Designing an antibody Fv against an HPF/RaiA family protein

The target was an HPF/RaiA family ribosome-associated protein from Alphaproteobacteria, possibly a single domain of it.

Target: MSFPKAELERAIRDEIKSIKDEAIKRGNSGSKGSWEPEIDSLNALRISLRIEDEISVTIAEDKIPAGGFSDAESCVTAFLKEAEQAWATAKAQEEV

Starting Fv: VH: EVQLVESGGGLVQPGGSLRLSCAASGYTVSSYLTNWVRQAPGKGLEWVGRIHQLVGLLQYSGKFKGRFTISADTSKNTAYLQMNSLRAEDTAVYYCARIEFGTGTRKAVWGQGTLVTVSS VL: DIQMTQSPSSLSASVGDRVTITCRSSQSNYGSSGFNNLEWYQQKPGKAPKLLIYKVSNLQSGVPSRFSGSGSGTDFTLTISSLQPEDFATYYCFQHKKYSRTFGQGTKVEIK

In silico complex, binder last:
Amino acid sequence: MSFPKAELERAIRDEIKSIKDEAIKRGNSGSKGSWEPEIDSLNALRISLRIEDEISVTIAEDKIPAGGFSDAESCVTAFLKEAEQAWATAKAQEEV
Amino acid sequence: EVQLVESGGGLVQPGGSLRLSCAASGYTVSSYLTNWVRQAPGKGLEWVGRIHQLVGLLQYSGKFKGRFTISADTSKNTAYLQMNSLRAEDTAVYYCARIEFGTGTRKAVWGQGTLVTVSS
Amino acid sequence: DIQMTQSPSSLSASVGDRVTITCRSSQSNYGSSGFNNLEWYQQKPGKAPKLLIYKVSNLQSGVPSRFSGSGSGTDFTLTISSLQPEDFATYYCFQHKKYSRTFGQGTKVEIK
Repeated sequence: MSFPKAELERAIRDEIKSIKDEAIKRGNSGSKGSWEPEIDSLNALRISLRIEDEISVTIAEDKIPAGGFSDAESCVTAFLKEAEQAWATAKAQEEV
Repeated sequence: EVQLVESGGGLVQPGGSLRLSCAASGYTVSSYLTNWVRQAPGKGLEWVGRIHQLVGLLQYSGKFKGRFTISADTSKNTAYLQMNSLRAEDTAVYYCARIEFGTGTRKAVWGQGTLVTVSS
Repeated sequence: DIQMTQSPSSLSASVGDRVTITCRSSQSNYGSSGFNNLEWYQQKPGKAPKLLIYKVSNLQSGVPSRFSGSGSGTDFTLTISSLQPEDFATYYCFQHKKYSRTFGQGTKVEIK
């Protein structure tokens, strides 16, 4: 089976949307300073949990930048890369 | 190593409220997902909801939305299920559990369950 | 909501029998290629459920090889190739994908 890139990308984007929608409900949707990341490290950890839920692979904590991600697109790109690497490793171990 | 212990069950009248506790040991409850699952006598398992306190993840089955609230207290290493406006059909054994899998984690951990009886 | 329907609701069998339990999901887009988050649990009276199989066909550590899982898409099967006395229990399928988490209604396996 090939890595389910499109499905996982949709799930990551859905999770990012959920994070932002919840921030709006709490009244934290106001402008943030330009130096603050769009996706902070706690929200990145939450996204990694969604990835585990979707494709049953764990993203190592040291692959999550301590400062988070400056924008959603860089977050999506980084997680797809890390998830594909973890997925490939898990597939290799499963076949042994 | 890792254990979950439910408590707080008992007899309650319809319309009443009850708070269940899920005490964790061997790990920090706020850093992992905690699920609540219930089972009415003689019936099947039913997922209620889950929490990951550190990242702010809180999800419910649509069946219980508005009556049940899940929370956690890091200082007591405990997750909670607050149940309000209880009905006879809420009579069940309530479990807390870590049931999510990742490639590096294949252990499910369940508590022993706590019985809630909603009866006049 | 994704509903999971098990068949049969109960069955009677003898030690040594081959037992097959099915689980069907209500949505055709569940179980996309590569990964299906479908699990099988065993539960004995008065006990918490015990995980048997994860991701459709993977045996949990310590589970006997007489248990096997298969399926894809909307249809999944748990098979016990030669029923043993300790296998008389209720079995549940469980799906978890995105925000949907649903157990099947259960299948009780009884001694004939």

The site was largely helical, with nonpolar Leu42, Leu45 and Leu49 beside an acidic stretch from Glu52 to Glu54. Residues marked VH or VL belong to the binder, numbered sequentially along each chain; all others are the target's. All structures and outcomes here came from computation, and none was measured. Each candidate was compared with its parent, the best design so far.

1. The first candidate had methionine in place of VH Thr103, which grazed Thr58. It ranked far higher and became the parent. Methionine only brushed Thr58, Ala90 and Gln93, but VH Phe101 now packed on Glu52 and Ser56, and VL Lys98 left the like-charged Arg50. The benefit was probably indirect.

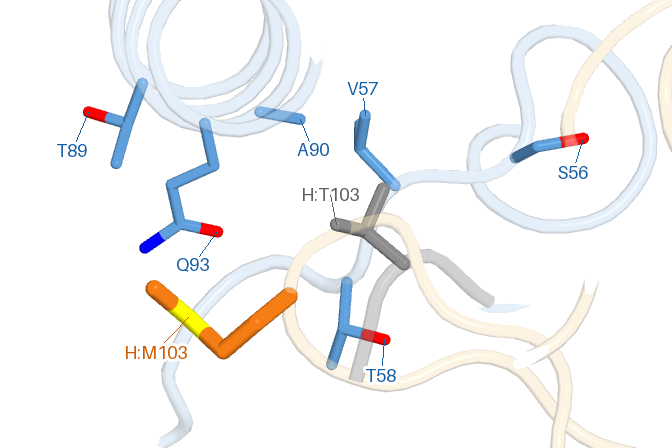
Methionine in place of VH Thr103 near Thr58, Ala90 and Gln93, with the old side chain gray, the new orange and target residues blue. The close-ups each come from a single predicted structure, whose polar contacts are dashed; the text counts only contacts that most of the models share.

2. Leucine went in place of VH Val55 (packed on Leu45 and Arg46), phenylalanine of VH Leu57 (grazing Glu15 and Arg46), valine of VL Phe35 (packed on Pro4, Glu7, Glu54 and Ile55), and phenylalanine of VL Tyr99 (hydrogen-bonded to Glu15 and Ser18). The set was predicted to be severely damaging. No reliable complex emerged; losing the tyrosine hydroxyl was one possible cause.

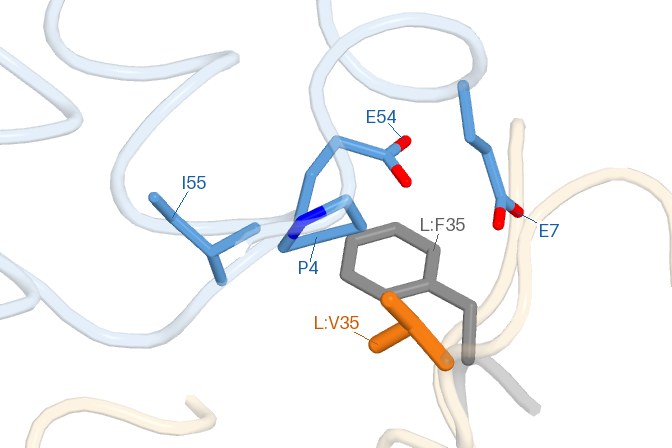
Valine in place of VL Phe35, overlaid on the parent's pose near Pro4, Glu7, Glu54 and Ile55.

3. This candidate carried valine in place of VH Arg50 (salt-bridged to Asp53), methionine of VH Phe101 (on Glu52 and Ser56), isoleucine of VL Phe35 (on the Pro4 and Ile55 patch), and tyrosine of VL His96 (hydrogen-bonded to Asp53's backbone). It ranked about level, so the parent stayed. The salt bridge vanished, but methionine preserved its predecessor's contacts, isoleucine packed on Ile55 and Trp87, and tyrosine hydrogen-bonded to Ser56. Gains and losses perhaps canceled.

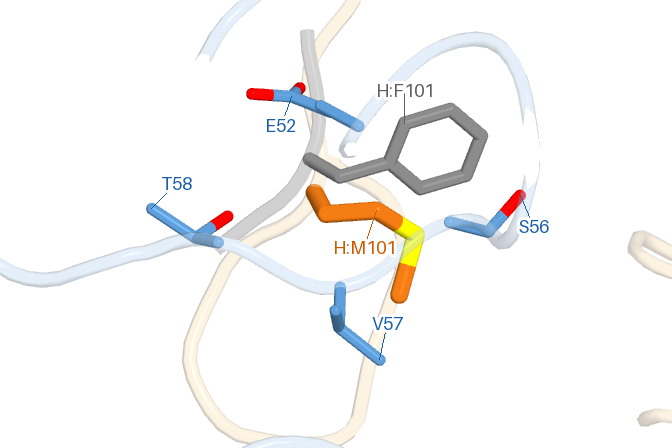
Methionine in place of VH Phe101 near Glu52, Ser56 and Thr58.

4. Next came valine in place of VH Leu54 (packed on Leu42), threonine of VH Phe101 (on Glu52 and Ser56), glutamine of VL Phe35 (on Pro4 and Ile55, among others), and lysine of VL Arg101 (salt-bridged to Asp53). The candidate underperformed badly in silico, and its position on the target was uncertain. Smaller or more polar side chains may have stripped away too much packing.

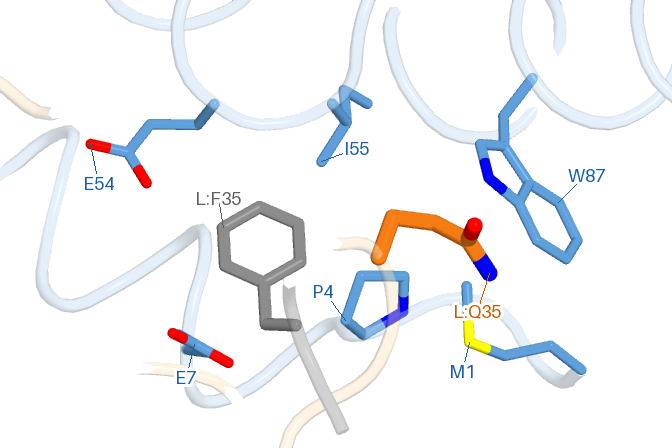
Glutamine in place of VL Phe35, overlaid on the parent's pose near Pro4, Glu54 and Ile55.

5. Isoleucine stood in place of both VH Val55 (on Leu45 and Arg46) and VL Phe35 (on the Ile55 patch), and phenylalanine in place of both VL Tyr54 (a framework residue without steady contact) and VL Tyr99 (bonded to Glu15 and Ser18). It ranked far lower, with no trustworthy pose. Like candidate 2, it enlarged VH Val55 and removed the VL Tyr99 hydroxyl, making both suspects.

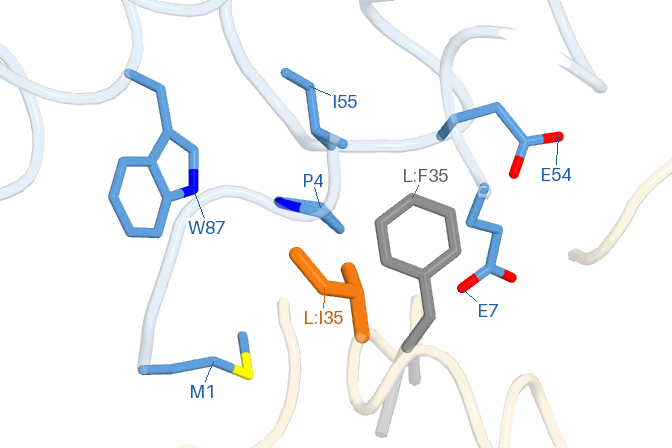
Isoleucine in place of VL Phe35, overlaid on the parent's pose near Pro4, Glu54 and Ile55.

6. The changes were alanine in place of VH Val55 (on Leu45 and Arg46), glutamate of VH Gly102 (grazing Thr58), aspartate of VL Asn58 (hydrogen-bonded to Glu94), and asparagine of VL Arg101 (paired with Asp53). Together they were computed to be unfavorable. Alanine kept the packing, but glutamate and asparagine found no steady partner, and aspartate sat near Glu94. Added negative charge probably suited this acidic surface poorly.

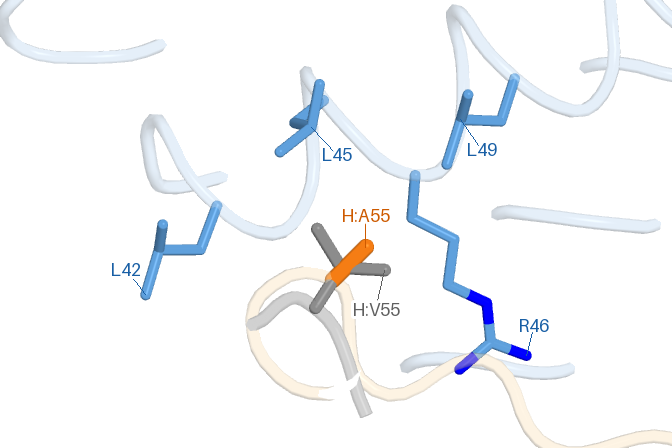
Alanine in place of VH Val55 near Leu45, Arg46 and Leu49.

7. Isoleucine went in place of VL Gly34, which brushed Met1, and aspartate in place of both VL Asn37 (hydrogen-bonded to the Asp53 and Glu54 backbone) and VL Asn58 (bonded to Glu94). The combination was expected to hurt greatly, and no dependable placement was found. Aspartate cannot donate asparagine's side-chain hydrogen bonds and would repel acidic neighbors, a plausible explanation.

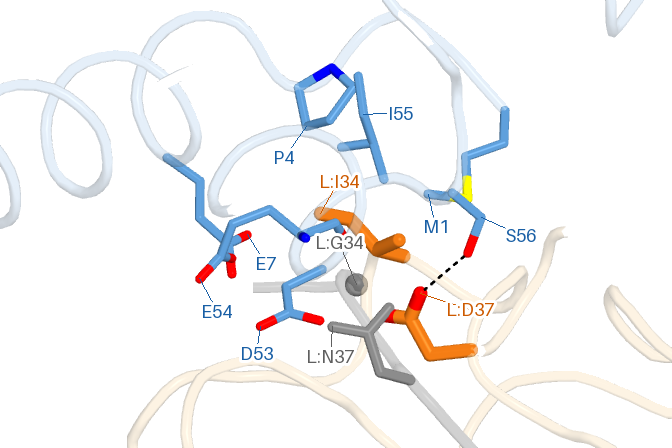
Aspartate in place of VL Asn37 and isoleucine in place of VL Gly34 near Met1, Asp53 and Glu54.

8. This candidate had glycine in place of VH Ser30 (no steady contact), tryptophan of VH Phe101 (on Glu52 and Ser56), isoleucine of VL Ser33 (hydrogen-bonded to Glu7), and tyrosine of VL Lys98 (grazing Arg50, Asp53 and Glu54). It outperformed the parent in silico and replaced it. In a shifted pose, tryptophan retained the packing, and isoleucine lay on Pro4, Glu54 and Ile55. Tyrosine packed on Glu15, Arg50 and Asp53 and took over the Glu15 hydrogen bond from VL Tyr99. Broader packing likely contributed, though no change was isolated.

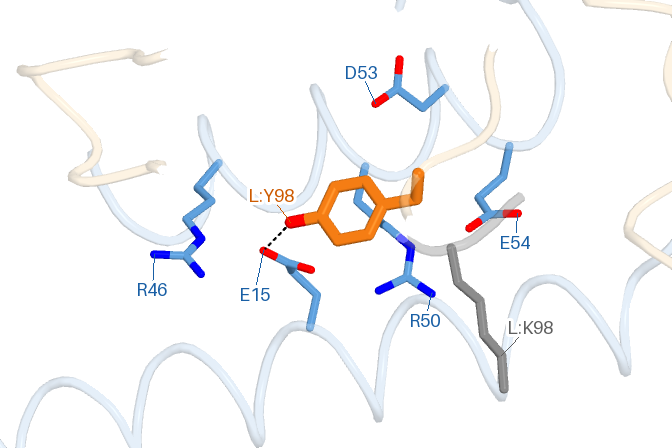
Tyrosine in place of VL Lys98 near Glu15, Arg50 and Asp53.

9. Tyrosine was tried alone in place of VL His96, which by now only skimmed Asp53. It was predicted to be tolerated, without advantage, and was not kept. The new ring merely brushed Asp53 and Ser56, suggesting that neither side chain contributed much here.

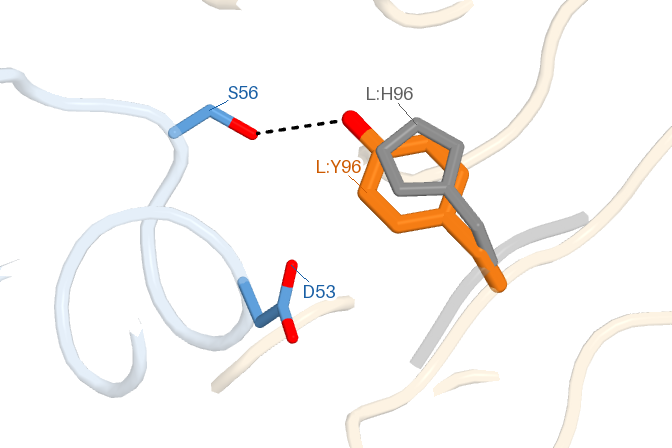
Tyrosine in place of VL His96 near Asp53 and Ser56.

10. Aspartate went in place of VH Leu57 (grazing Arg46), tyrosine of VH Trp101 (on Glu52 and Ser56), leucine of VH Gly102 (grazing Thr58), and arginine of VL Asn37 (hydrogen-bonded to Ser56 and Asp53's backbone). The result was computed to be highly unfavorable. The pose moved, aspartate approached the like-charged Asp53, leucine made no steady contact, and tyrosine and arginine kept only glancing ones. Positive charge apparently could not substitute for well-placed hydrogen bonds.

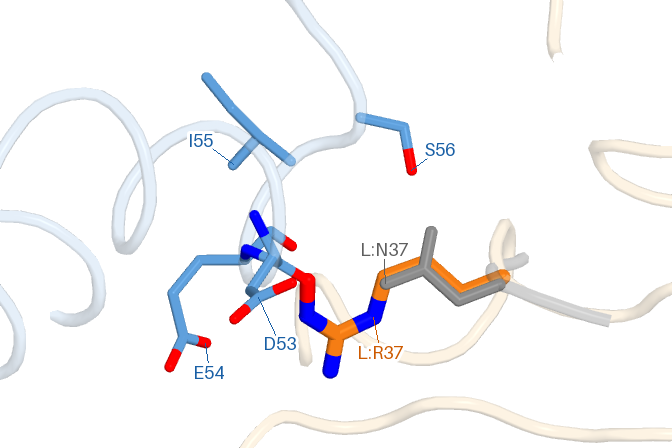
Arginine in place of VL Asn37 near Asp53, Glu54 and Ser56.

11. Here phenylalanine stood in place of VH His52 (packed on Leu49), tyrosine of VL Ile33 (on Pro4, Glu54 and Ile55), and valine of VL Arg101 (paired with Asp53). The candidate ranked far lower. Phenylalanine added Leu45 to its packing, but tyrosine lay on Pro4 and Glu7, away from Glu54 and Ile55. The salt bridge disappeared, as did a VL Tyr99 hydrogen bond to Asp14; these losses probably outweighed the gain.

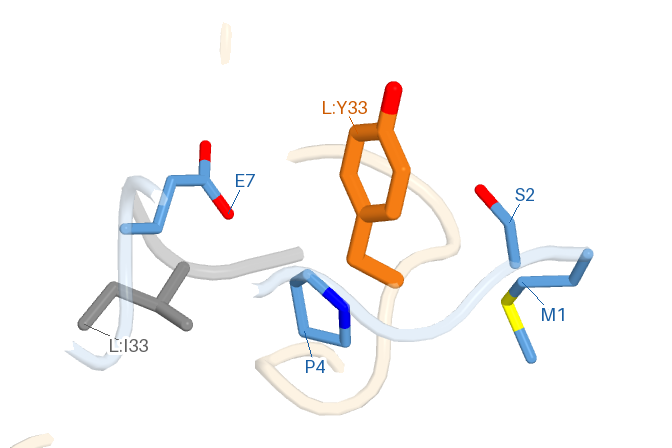
Tyrosine in place of VL Ile33 near Pro4 and Glu7, with the parent overlaid on the new pose.

12. Isoleucine went in place of VH Leu57, which grazed Arg46, with valine in place of VH Gly102 and alanine of VH Gly104, both of which brushed Thr58. The set was predicted to be advantageous and became the parent. Isoleucine packed on Arg46 and Leu49. Valine and alanine touched little, but VH Trp101 gained a hydrogen bond to Glu52's backbone, and the VH Met103 backbone bonded to Thr58. Replacing flexible glycines may have steadied CDR-H3.

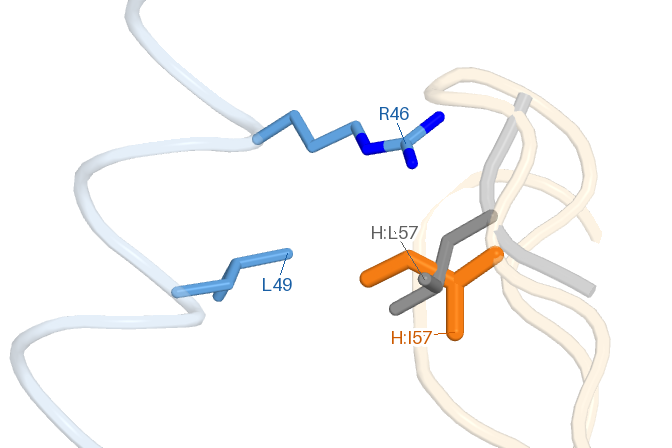
Isoleucine in place of VH Leu57 near Arg46 and Leu49.

13. Phenylalanine stood in place of both VH Gly56 (backbone bonded to Arg46) and VH Trp101 (on Glu52 and Ser56), serine in place of VH Met103 (backbone bonded to Thr58), and asparagine of VL Lys97 (grazing Asp53). This underperformed heavily in silico. The phenylalanines reached Arg26 and Leu49, respectively, but the hydrogen bonds to Glu52 and Thr58 were lost, along with a salt bridge from VL Lys55 to Glu94. A loosened CDR-H3 was a likely contributor.

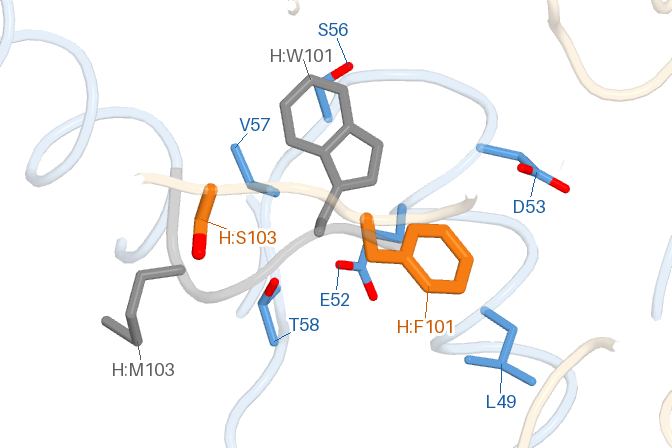
Phenylalanine in place of VH Trp101 and serine in place of VH Met103 near Glu52, Ser56 and Thr58.

14. The candidate had tyrosine in place of VH Arg50 and isoleucine of VL Arg101 (both salt-bridged to Asp53), phenylalanine of VH Met103 (bonded to Thr58), and isoleucine of VL Phe35 (now on Met1). It was expected to hurt. Phenylalanine kept the backbone bonds and packed on Val57, Thr89 and Ala90, while VL Ile35 met Ile55. However, Asp53 lost both arginines, probably the main cost, and hydrogen bonds to Glu52 and Asp14 disappeared.

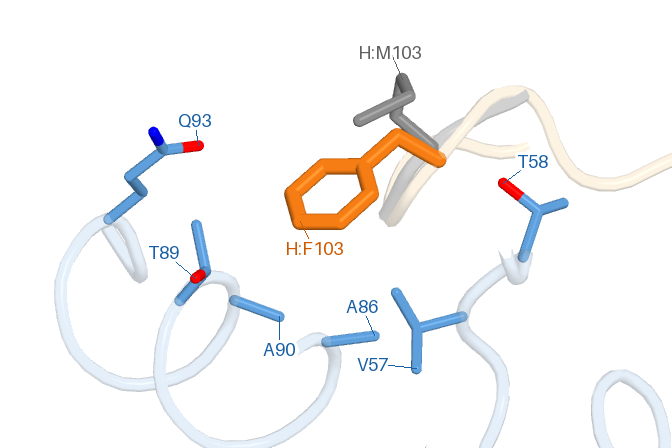
Phenylalanine in place of VH Met103 near Val57, Thr58, Thr89 and Ala90.

15. Threonine went in place of VL Ser32, which skimmed Glu7. The change was computed to be neutral and was not retained. Threonine touched Glu7 just as lightly, so its extra methyl group apparently added nothing.

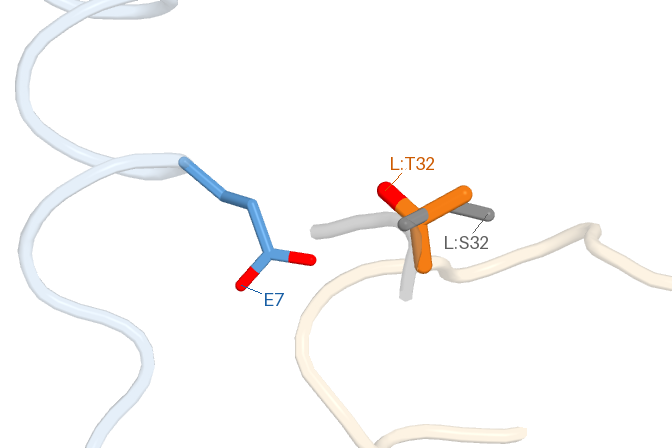
Threonine in place of VL Ser32 near Glu7.

Candidate 12, which also carried the changes from candidates 1 and 8, was the best overall. It ranked far above the start, with a confidently predicted interface.

Final Fv: VH: EVQLVESGGGLVQPGGSLRLSCAASGYTVGSYLTNWVRQAPGKGLEWVGRIHQLVGILQYSGKFKGRFTISADTSKNTAYLQMNSLRAEDTAVYYCARIEWVMATRKAVWGQGTLVTVSS VL: DIQMTQSPSSLSASVGDRVTITCRSSQSNYGSIGFNNLEWYQQKPGKAPKLLIYKVSNLQSGVPSRFSGSGSGTDFTLTISSLQPEDFATYYCFQHKYYSRTFGQGTKVEIK

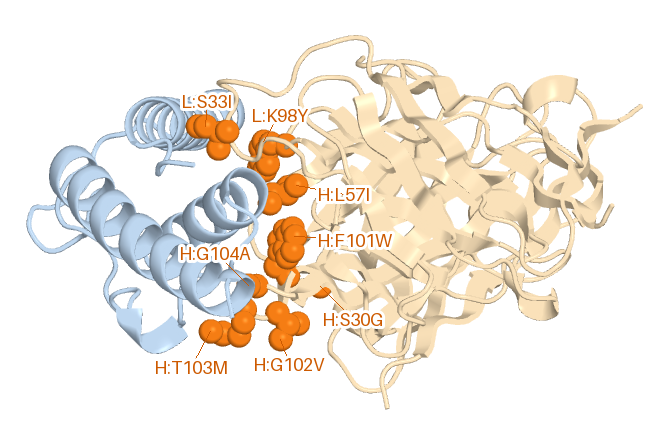
The final complex, with the target pale blue, the binder pale orange and side chains differing from the start as orange spheres.

The predictions favored modest nonpolar side chains at VH Leu54, Val55 and Ile57 against the helix from Leu42 to Leu49. In CDR-H3 they favored a large residue, VH Trp101, on Glu52 and Ser56, with VH Met103 holding Thr58 through its backbone. VL Ile33 supplied packing on Glu7, Leu8 and Glu54, and VL Tyr98 and Tyr99 offered hydroxyls to Glu15 and Asp14. Around Asp53, the preferred partners were the amide of VL Asn37 and the positive charges of VH Arg50 and VL Arg101; every candidate that replaced the latter ranked lower. The predictions argued against adding acidic residues near Asp53 or Glu94 and against trading polar anchors for extra packing, though these lessons rested on combined changes.